The target is a bacterial PIN domain-containing protein.

Target sequence: MNHTPYPVVLDACVLYPSFLRDLLIRLGLTGLYQPKWSAIIENEWQRHLLANRTDLTEDQIQRTAMLMNKAVPDAMVTGFEPLIDSIDLPDVDDRHVAAAAVRSNAEIIVTFNLKDFLAPALDAFGIEALHPDDFG

Starting nanobody, numbered sequentially along the chain: QVQLQESGGGLVQPGGSLRLSCAASGDVSSLVIMGWYRQSPGKQRELVATISSSGITYHVYSVKGRFTISRENAKNAWYLQMNSLKPEDTGVYYCHAFSGRMKDSWGQGTQVTVSS

The two are predicted to dock like this:
Amino acid sequence: MNHTPYPVVLDACVLYPSFLRDLLIRLGLTGLYQPKWSAIIENEWQRHLLANRTDLTEDQIQRTAMLMNKAVPDAMVTGFEPLIDSIDLPDVDDRHVAAAAVRSNAEIIVTFNLKDFLAPALDAFGIEALHPDDFG
Amino acid sequence: QVQLQESGGGLVQPGGSLRLSCAASGDVSSLVIMGWYRQSPGKQRELVATISSSGITYHVYSVKGRFTISRENAKNAWYLQMNSLKPEDTGVYYCHAFSGRMKDSWGQGTQVTVSS
Repeated sequence: MNHTPYPVVLDACVLYPSFLRDLLIRLGLTGLYQPKWSAIIENEWQRHLLANRTDLTEDQIQRTAMLMNKAVPDAMVTGFEPLIDSIDLPDVDDRHVAAAAVRSNAEIIVTFNLKDFLAPALDAFGIEALHPDDFG
Repeated sequence: QVQLQESGGGLVQPGGSLRLSCAASGDVSSLVIMGWYRQSPGKQRELVATISSSGITYHVYSVKGRFTISRENAKNAWYLQMNSLKPEDTGVYYCHAFSGRMKDSWGQGTQVTVSS
């Protein structure tokens, strides 16, 4: 049976580990879901990799992001920034993830940090946060 | 802060076995992925295996079927059982832990040498 794959926003923390990033992208390429991310999400995991992984160069990290966007050309969400301040989440630094989900009509955010995406704020938009172990 | 201490490296003949151990201390409740990386001289550090906080494992293709990662929750420890070792497995092995806040913790490294 054919069905439209669901948009799913991938938080920076699940894109940071290379093996998990690769697994999640491969799953999206099979058509099980549509991976979504933003420039803010991309900059976040790139910044943390550069700070934490002294064995990686900025060029290698930028090449990784380029290859991700080439593999999933429809993943990049734009136009969500005006929504950020309207999202009532405990940590203001997580609002951009939820805003990207609203903008892309995603019903799922995949993240390790479930408590940062408390249900009342997301229930208003029909969005659920899932741990990557539960998503796959 | 999480501190990692590994042990169990050494010199072994091809076809032999070793078991690496990693013990974690500090803020261990934040850890979501634990694992092992290795680095051969002149090469970049590469992933070998991971285990999630829920017990889901991943092994890179080159070690799948030969290496097994496991975890002992009560001791905040994880292990790498390395069987059927080959010369290309030679390198410095680092235990690794990852928190959901995008923080990496690394051990000091332990040398594994597979040579006749």

All structures and effects on binding described here come from computational prediction, not from laboratory measurement.

## Round 1: position 104

With p.Asp104Glu in CDR3, the nanobody is predicted to bind more tightly than the starting design, and this variant becomes the current lead. Aspartate and glutamate both hydrogen bond to target Tyr16 and pack against it. Glutamate keeps the negative charge and adds a methylene, which may let it reach the tyrosine with less strain.

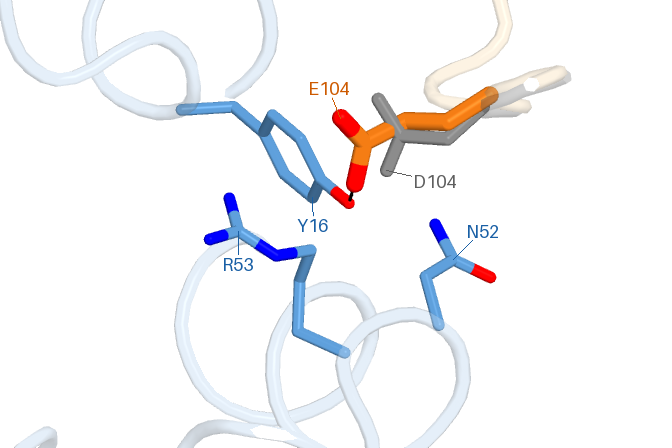
The p.Asp104Glu substitution beside target Tyr16, Asn52 and Arg53, with the old side chain in gray, the new one in orange and target residues in blue. Here and below, any dashes link polar atoms that lie close in one sampled model; the text follows the consensus of the predictions, so the two can differ.

## Round 2: position 58

The CDR2 substitution p.Tyr58Trp leaves predicted binding about the same and is not kept. Tryptophan rests against target Phe19 just as tyrosine does. There appears to be room for a larger aromatic ring, but no benefit from it.

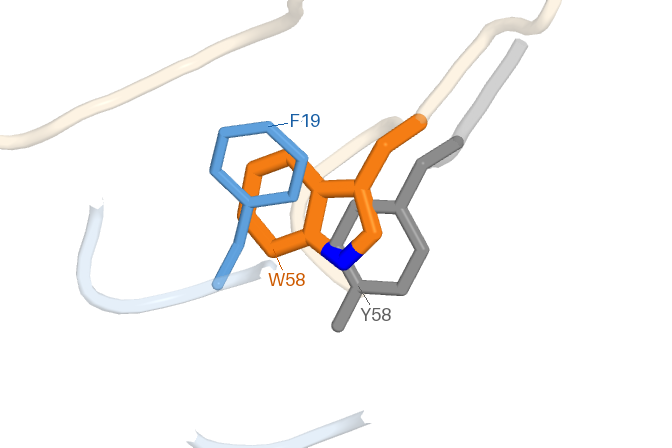
The p.Tyr58Trp substitution with target Phe19.

## Round 3: position 52

In CDR2, p.Ser52Pro underperforms the current lead in silico and is dropped. Serine hydrogen bonds to target Asp133, whereas proline has no donor to offer and only grazes that residue. Binder Leu47, in the framework, also loses its packing against target Phe19. The missing hydrogen bond is a likely cause, perhaps compounded by proline's restricted backbone.

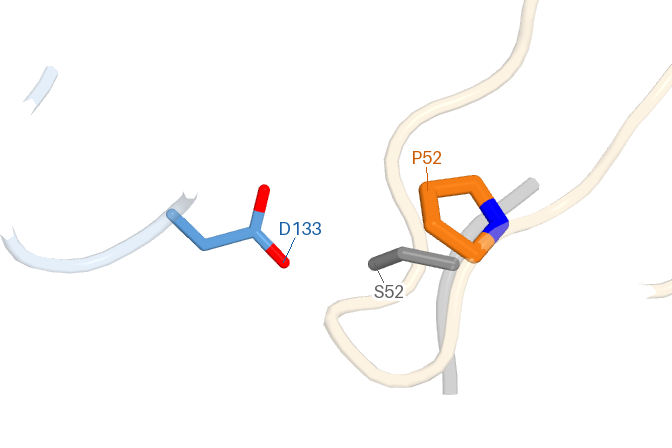
The p.Ser52Pro substitution with target Asp133.

## Round 4: positions 56 and 98

Together, p.Ile56Ser/p.Phe98Trp are expected to hurt binding badly, and neither is kept. In the current lead, Ile56 of CDR2 lies against target Asp133, while Phe98 of CDR3 contacts target Tyr16, Pro17 and Phe112. The variant cannot be placed reliably on the target, so its contacts are unknown. Tryptophan may crowd the site or serine may give up useful packing, but this round cannot separate the two.

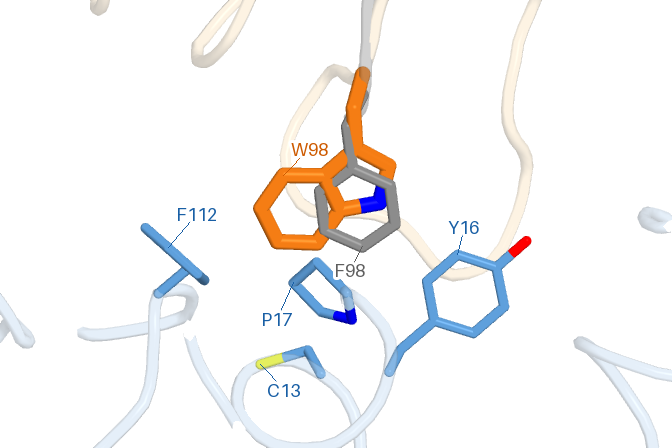
The p.Phe98Trp substitution with target Cys13, Tyr16, Pro17 and Phe112.

## Round 5: position 58

The p.Tyr58Asn variant performs on a par with the current lead in silico, so tyrosine stays. The small, polar asparagine gives up nearly all of the tyrosine's contact with target Phe19. Since neither enlarging the ring nor removing it matters much, this contact probably contributes little.

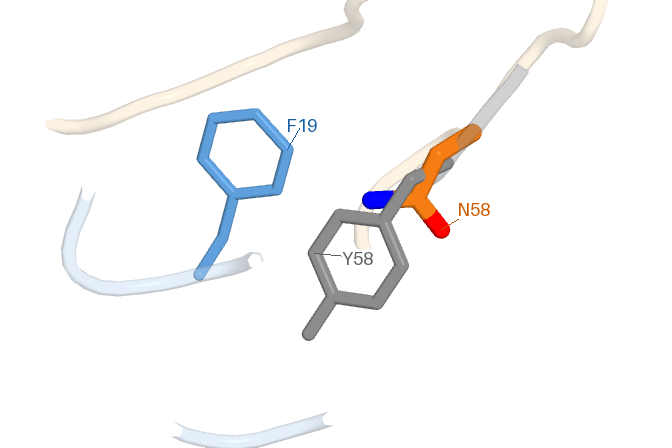
The p.Tyr58Asn substitution with target Phe19.

## Round 6: position 52

With p.Ser52Lys, the nanobody is predicted to bind far more weakly, and the substitution is discarded. The serine's hydrogen bond to target Asp133 gives way to a salt bridge and packing with the same residue, while binder Tyr58 comes away from target Phe19. Complementary charge is not enough here. Taken with the proline result, this suggests that the site suits a short hydrogen bond donor, and that lysine's length may displace CDR2.

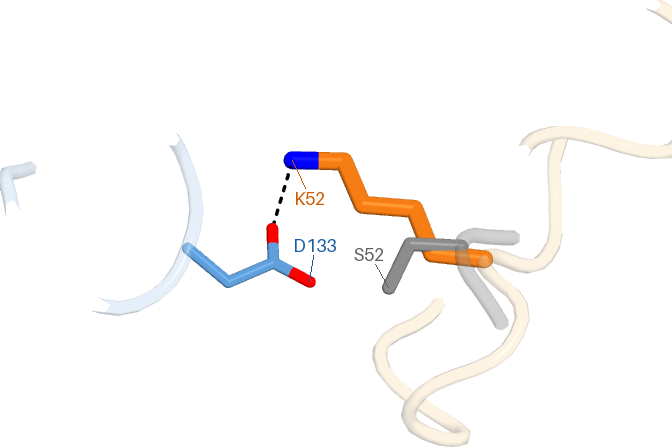
The p.Ser52Lys substitution with target Asp133.

## Round 7: position 33

The CDR1 substitution p.Ile33Leu outperforms the current lead in silico and is carried forward alongside Glu104. Both side chains pack against target Pro17, Phe19 and Phe112, so the contacts alone do not explain the gain. Leucine is the same size as isoleucine but branches farther from the backbone, which may fit better among these nonpolar rings.

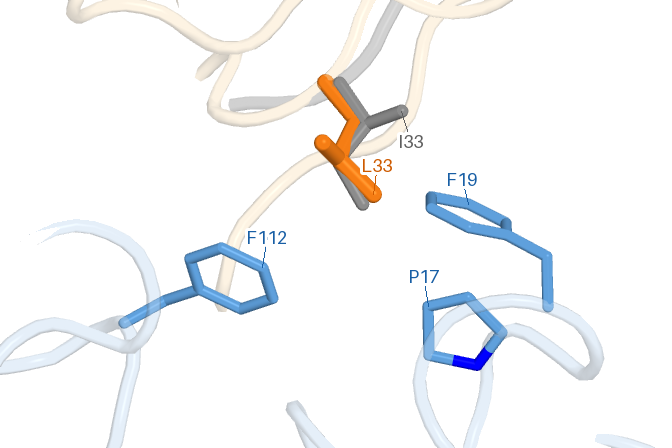
The p.Ile33Leu substitution with target Pro17, Phe19 and Phe112.

## Round 8: position 54

Introducing p.Ser54Ile into CDR2 is expected to hurt considerably, so the current lead stands. Like binder Ser52, Ser54 hydrogen bonds to target Asp133. Isoleucine can only press against the aspartate, probably leaving its charge short of a polar partner. Binder Arg101 gains a salt bridge with target Asp91, which does not make up the loss.

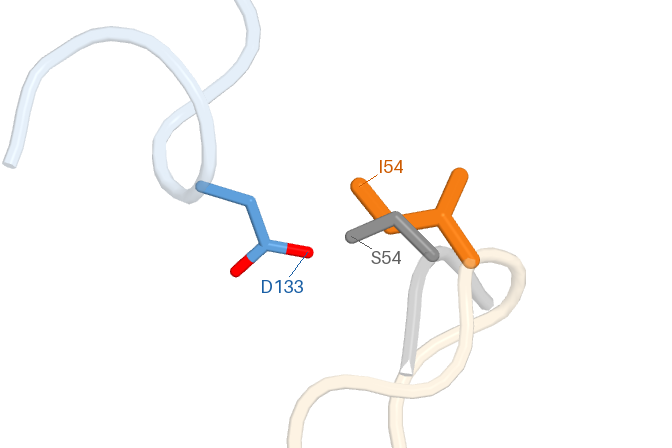
The p.Ser54Ile substitution with target Asp133.

## Round 9: position 101

Predicted binding is essentially unchanged by p.Arg101Lys in CDR3, and arginine is retained. In the current lead, Arg101 only brushes target His48 and Asn113, while lysine forms a salt bridge with target Asp116. Arginine makes that same bridge in the starting design. A charge pair that comes and goes so readily may be worth little, perhaps because water competes for both partners.

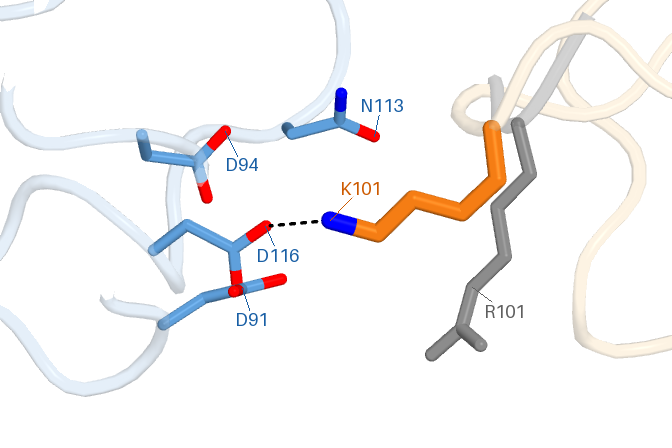
The p.Arg101Lys substitution with target Asp91, Asp94, Asn113 and Asp116.

## Round 10: position 102

In silico, p.Met102Gly underperforms by a wide margin and is rejected. Met102 of CDR3 nestles among target Ala12, Cys13, Tyr16, Glu44, Trp45 and His48, all in helices, and its backbone hydrogen bonds to target Asn52. With glycine, the prediction yields no dependable binding arrangement. The long, flexible, nonpolar methionine probably anchors the loop in this pocket, which glycine would leave empty.

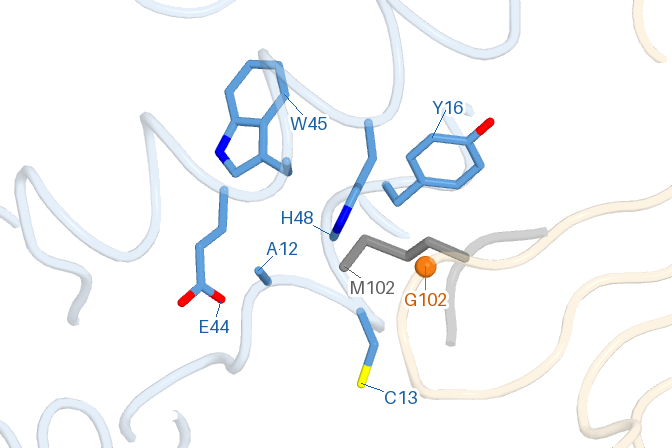
The p.Met102Gly substitution with target Ala12, Cys13, Tyr16, Glu44, Trp45 and His48.

## Round 11: position 50

The CDR2 variant p.Thr50Phe is predicted to bind more weakly than the current lead and is set aside. Phenylalanine contacts target Phe19, as threonine does, but binder Leu33 loses its own contact with that ring. The bulkier side chain may be crowding out a neighbor that fits better.

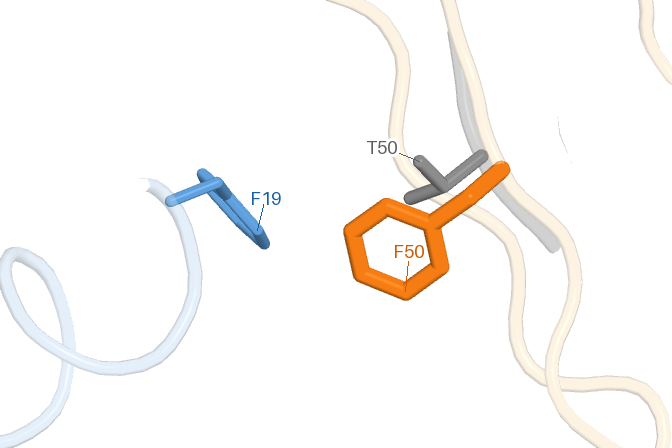
The p.Thr50Phe substitution with target Phe19.

## Round 12: positions 34 and 56

The pair p.Met34Arg/p.Ile56Val is expected to help, and both join Leu33 and Glu104 in the current lead. Position 34 of CDR1 makes no consistent target contact as either methionine or arginine. At position 56, valine keeps the packing against target Asp133 with a side chain one carbon smaller. These contacts do not account for the improvement, and neither substitution is tested alone, so the credit belongs to the pair.

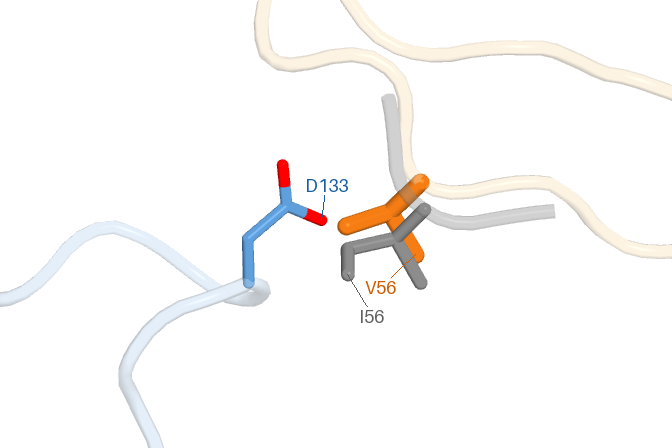
The p.Ile56Val substitution with target Asp133.

## Round 13: position 102

With p.Met102Thr, predicted binding is far weaker, and methionine stays. As with glycine, no trustworthy complex emerges to compare with the methionine's fit between the target helices. Threonine is short, polar and branched near the backbone, so it probably cannot reach into the pocket lined by target Tyr16, Trp45 and His48. Both replacements point to a need for nonpolar length.

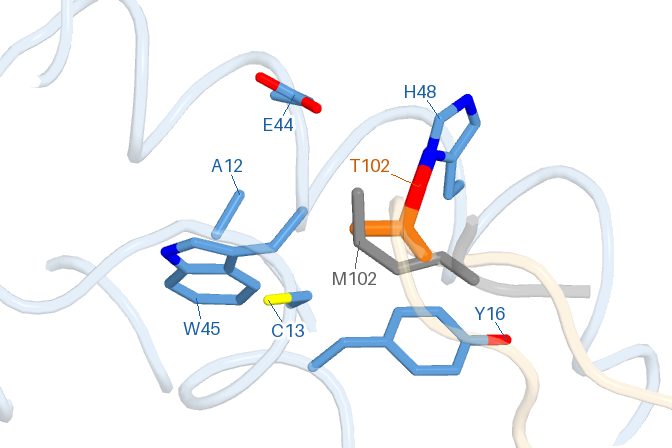
The p.Met102Thr substitution with target Ala12, Cys13, Tyr16, Glu44, Trp45 and His48.

## Round 14: positions 50 and 98

Combined, p.Thr50Val/p.Phe98Ala underperform severely in silico and are not carried forward. Valine, close to threonine in shape, still packs against target Phe19. Alanine keeps none of the phenylalanine's contacts with target Tyr16, Pro17 and Phe112. Elsewhere, binder Val56 leaves target Asp133, and binder Arg101 settles against target Asn113. Losing the aromatic ring is a plausible explanation, though neither substitution is isolated.

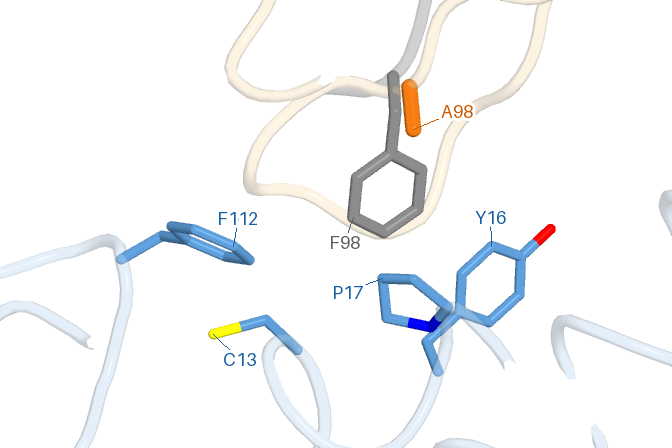
The p.Phe98Ala substitution with target Cys13, Tyr16, Pro17 and Phe112.

## Round 15: positions 54 and 100

The double substitution p.Ser54Val/p.Gly100Ile is expected to hurt, leaving the current lead in place. Valine trades the serine's hydrogen bond to target Asp133 for simple packing. In CDR3, the backbone hydrogen bond from Gly100 to target Asn113 is replaced by isoleucine packing against target Phe112 and Asn113.

Other CDR3 contacts disappear too: binder Phe98 parts from target Phe112, binder Met102 from target Trp45, and binder Arg101 from its salt bridge with target Asp116. The added bulk may shift the loop, but the lost serine hydroxyl could also be responsible, as round 8 suggests.

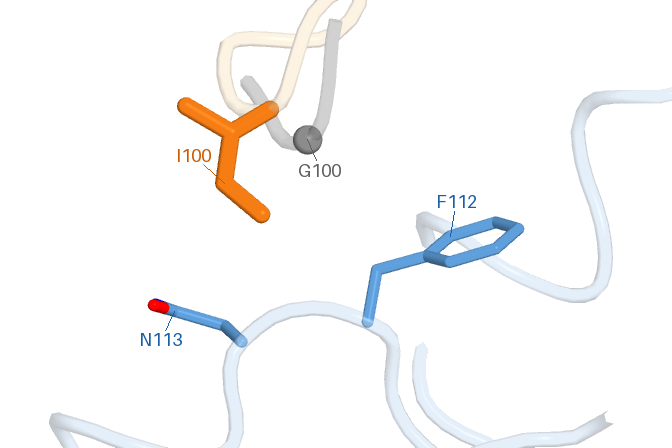
The p.Gly100Ile substitution with target Phe112 and Asn113.

## Round 16: position 33

The p.Leu33Trp variant is predicted to bind much more weakly, so leucine is kept. Tryptophan still touches target Phe19 and Phe112 but loses the leucine's contact with target Pro17. Binder Val56 also slips off target Asp133, while binder Arg101 gains packing against target Asn113. The large, rigid ring probably cannot sit where isoleucine and leucine do, and may shift the nanobody as a result.

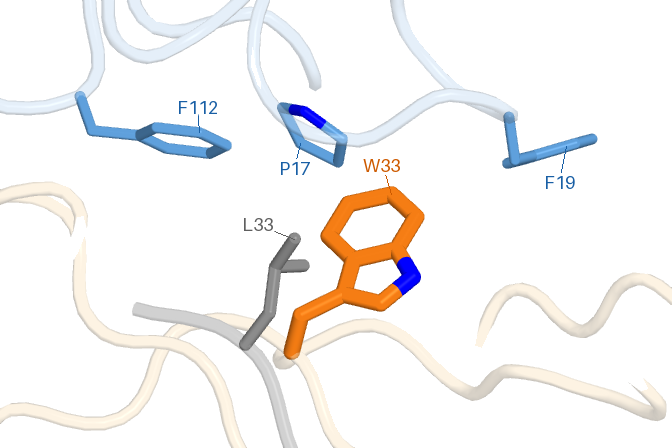
The p.Leu33Trp substitution with target Pro17, Phe19 and Phe112.

## The resulting design

The best design overall is the lead from round 12, carrying p.Ile33Leu/p.Met34Arg/p.Ile56Val/p.Asp104Glu. It is predicted to bind far more tightly than the starting nanobody, and its interface is modelled with confidence.

Final sequence: QVQLQESGGGLVQPGGSLRLSCAASGDVSSLVLRGWYRQSPGKQRELVATISSSGVTYHVYSVKGRFTISRENAKNAWYLQMNSLKPEDTGVYYCHAFSGRMKESWGQGTQVTVSS

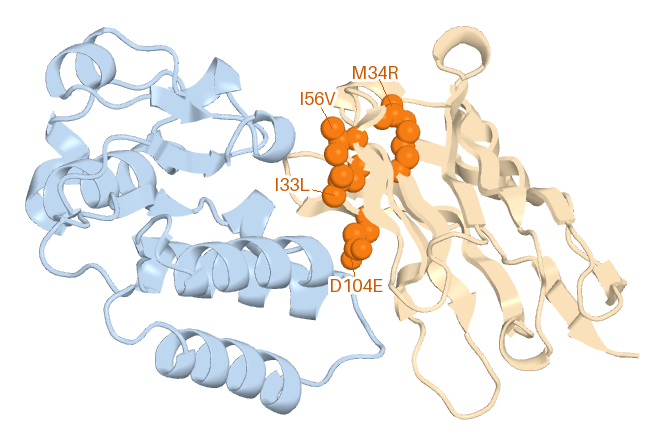
The whole final complex, with the target in pale blue, the binder in pale orange and the side chains that differ from the start as orange spheres.

## What this target wants from a binder

The predictions favor a long, nonpolar side chain at binder position 102, with methionine filling the pocket around target Tyr16, Trp45 and His48. They also favor close-fitting hydrophobic residues on the surface formed by target Pro17, Phe19 and Phe112. Leucine does best of the residues tried at binder position 33. Phenylalanine looks worth keeping at 98, although it is only ever replaced alongside another substitution.

Among the polar contacts, the predictions favor serines at binder positions 52 and 54 to hydrogen bond with target Asp133, and glutamate over aspartate at 104 to meet target Tyr16. Binder Gly100 may help by letting the backbone approach target Asn113. Binder Arg34 and Val56 are supported only as a pair, while position 58 tolerates varied side chains and 101 accepts either arginine or lysine.

The changes to avoid, by these predictions, are shortening the side chain at binder position 102, replacing either serine at target Asp133, and putting bulky aromatics at 33 or 50. The computed gains come from keeping the existing contacts and refining their shape, while a new salt bridge is no guarantee of improvement.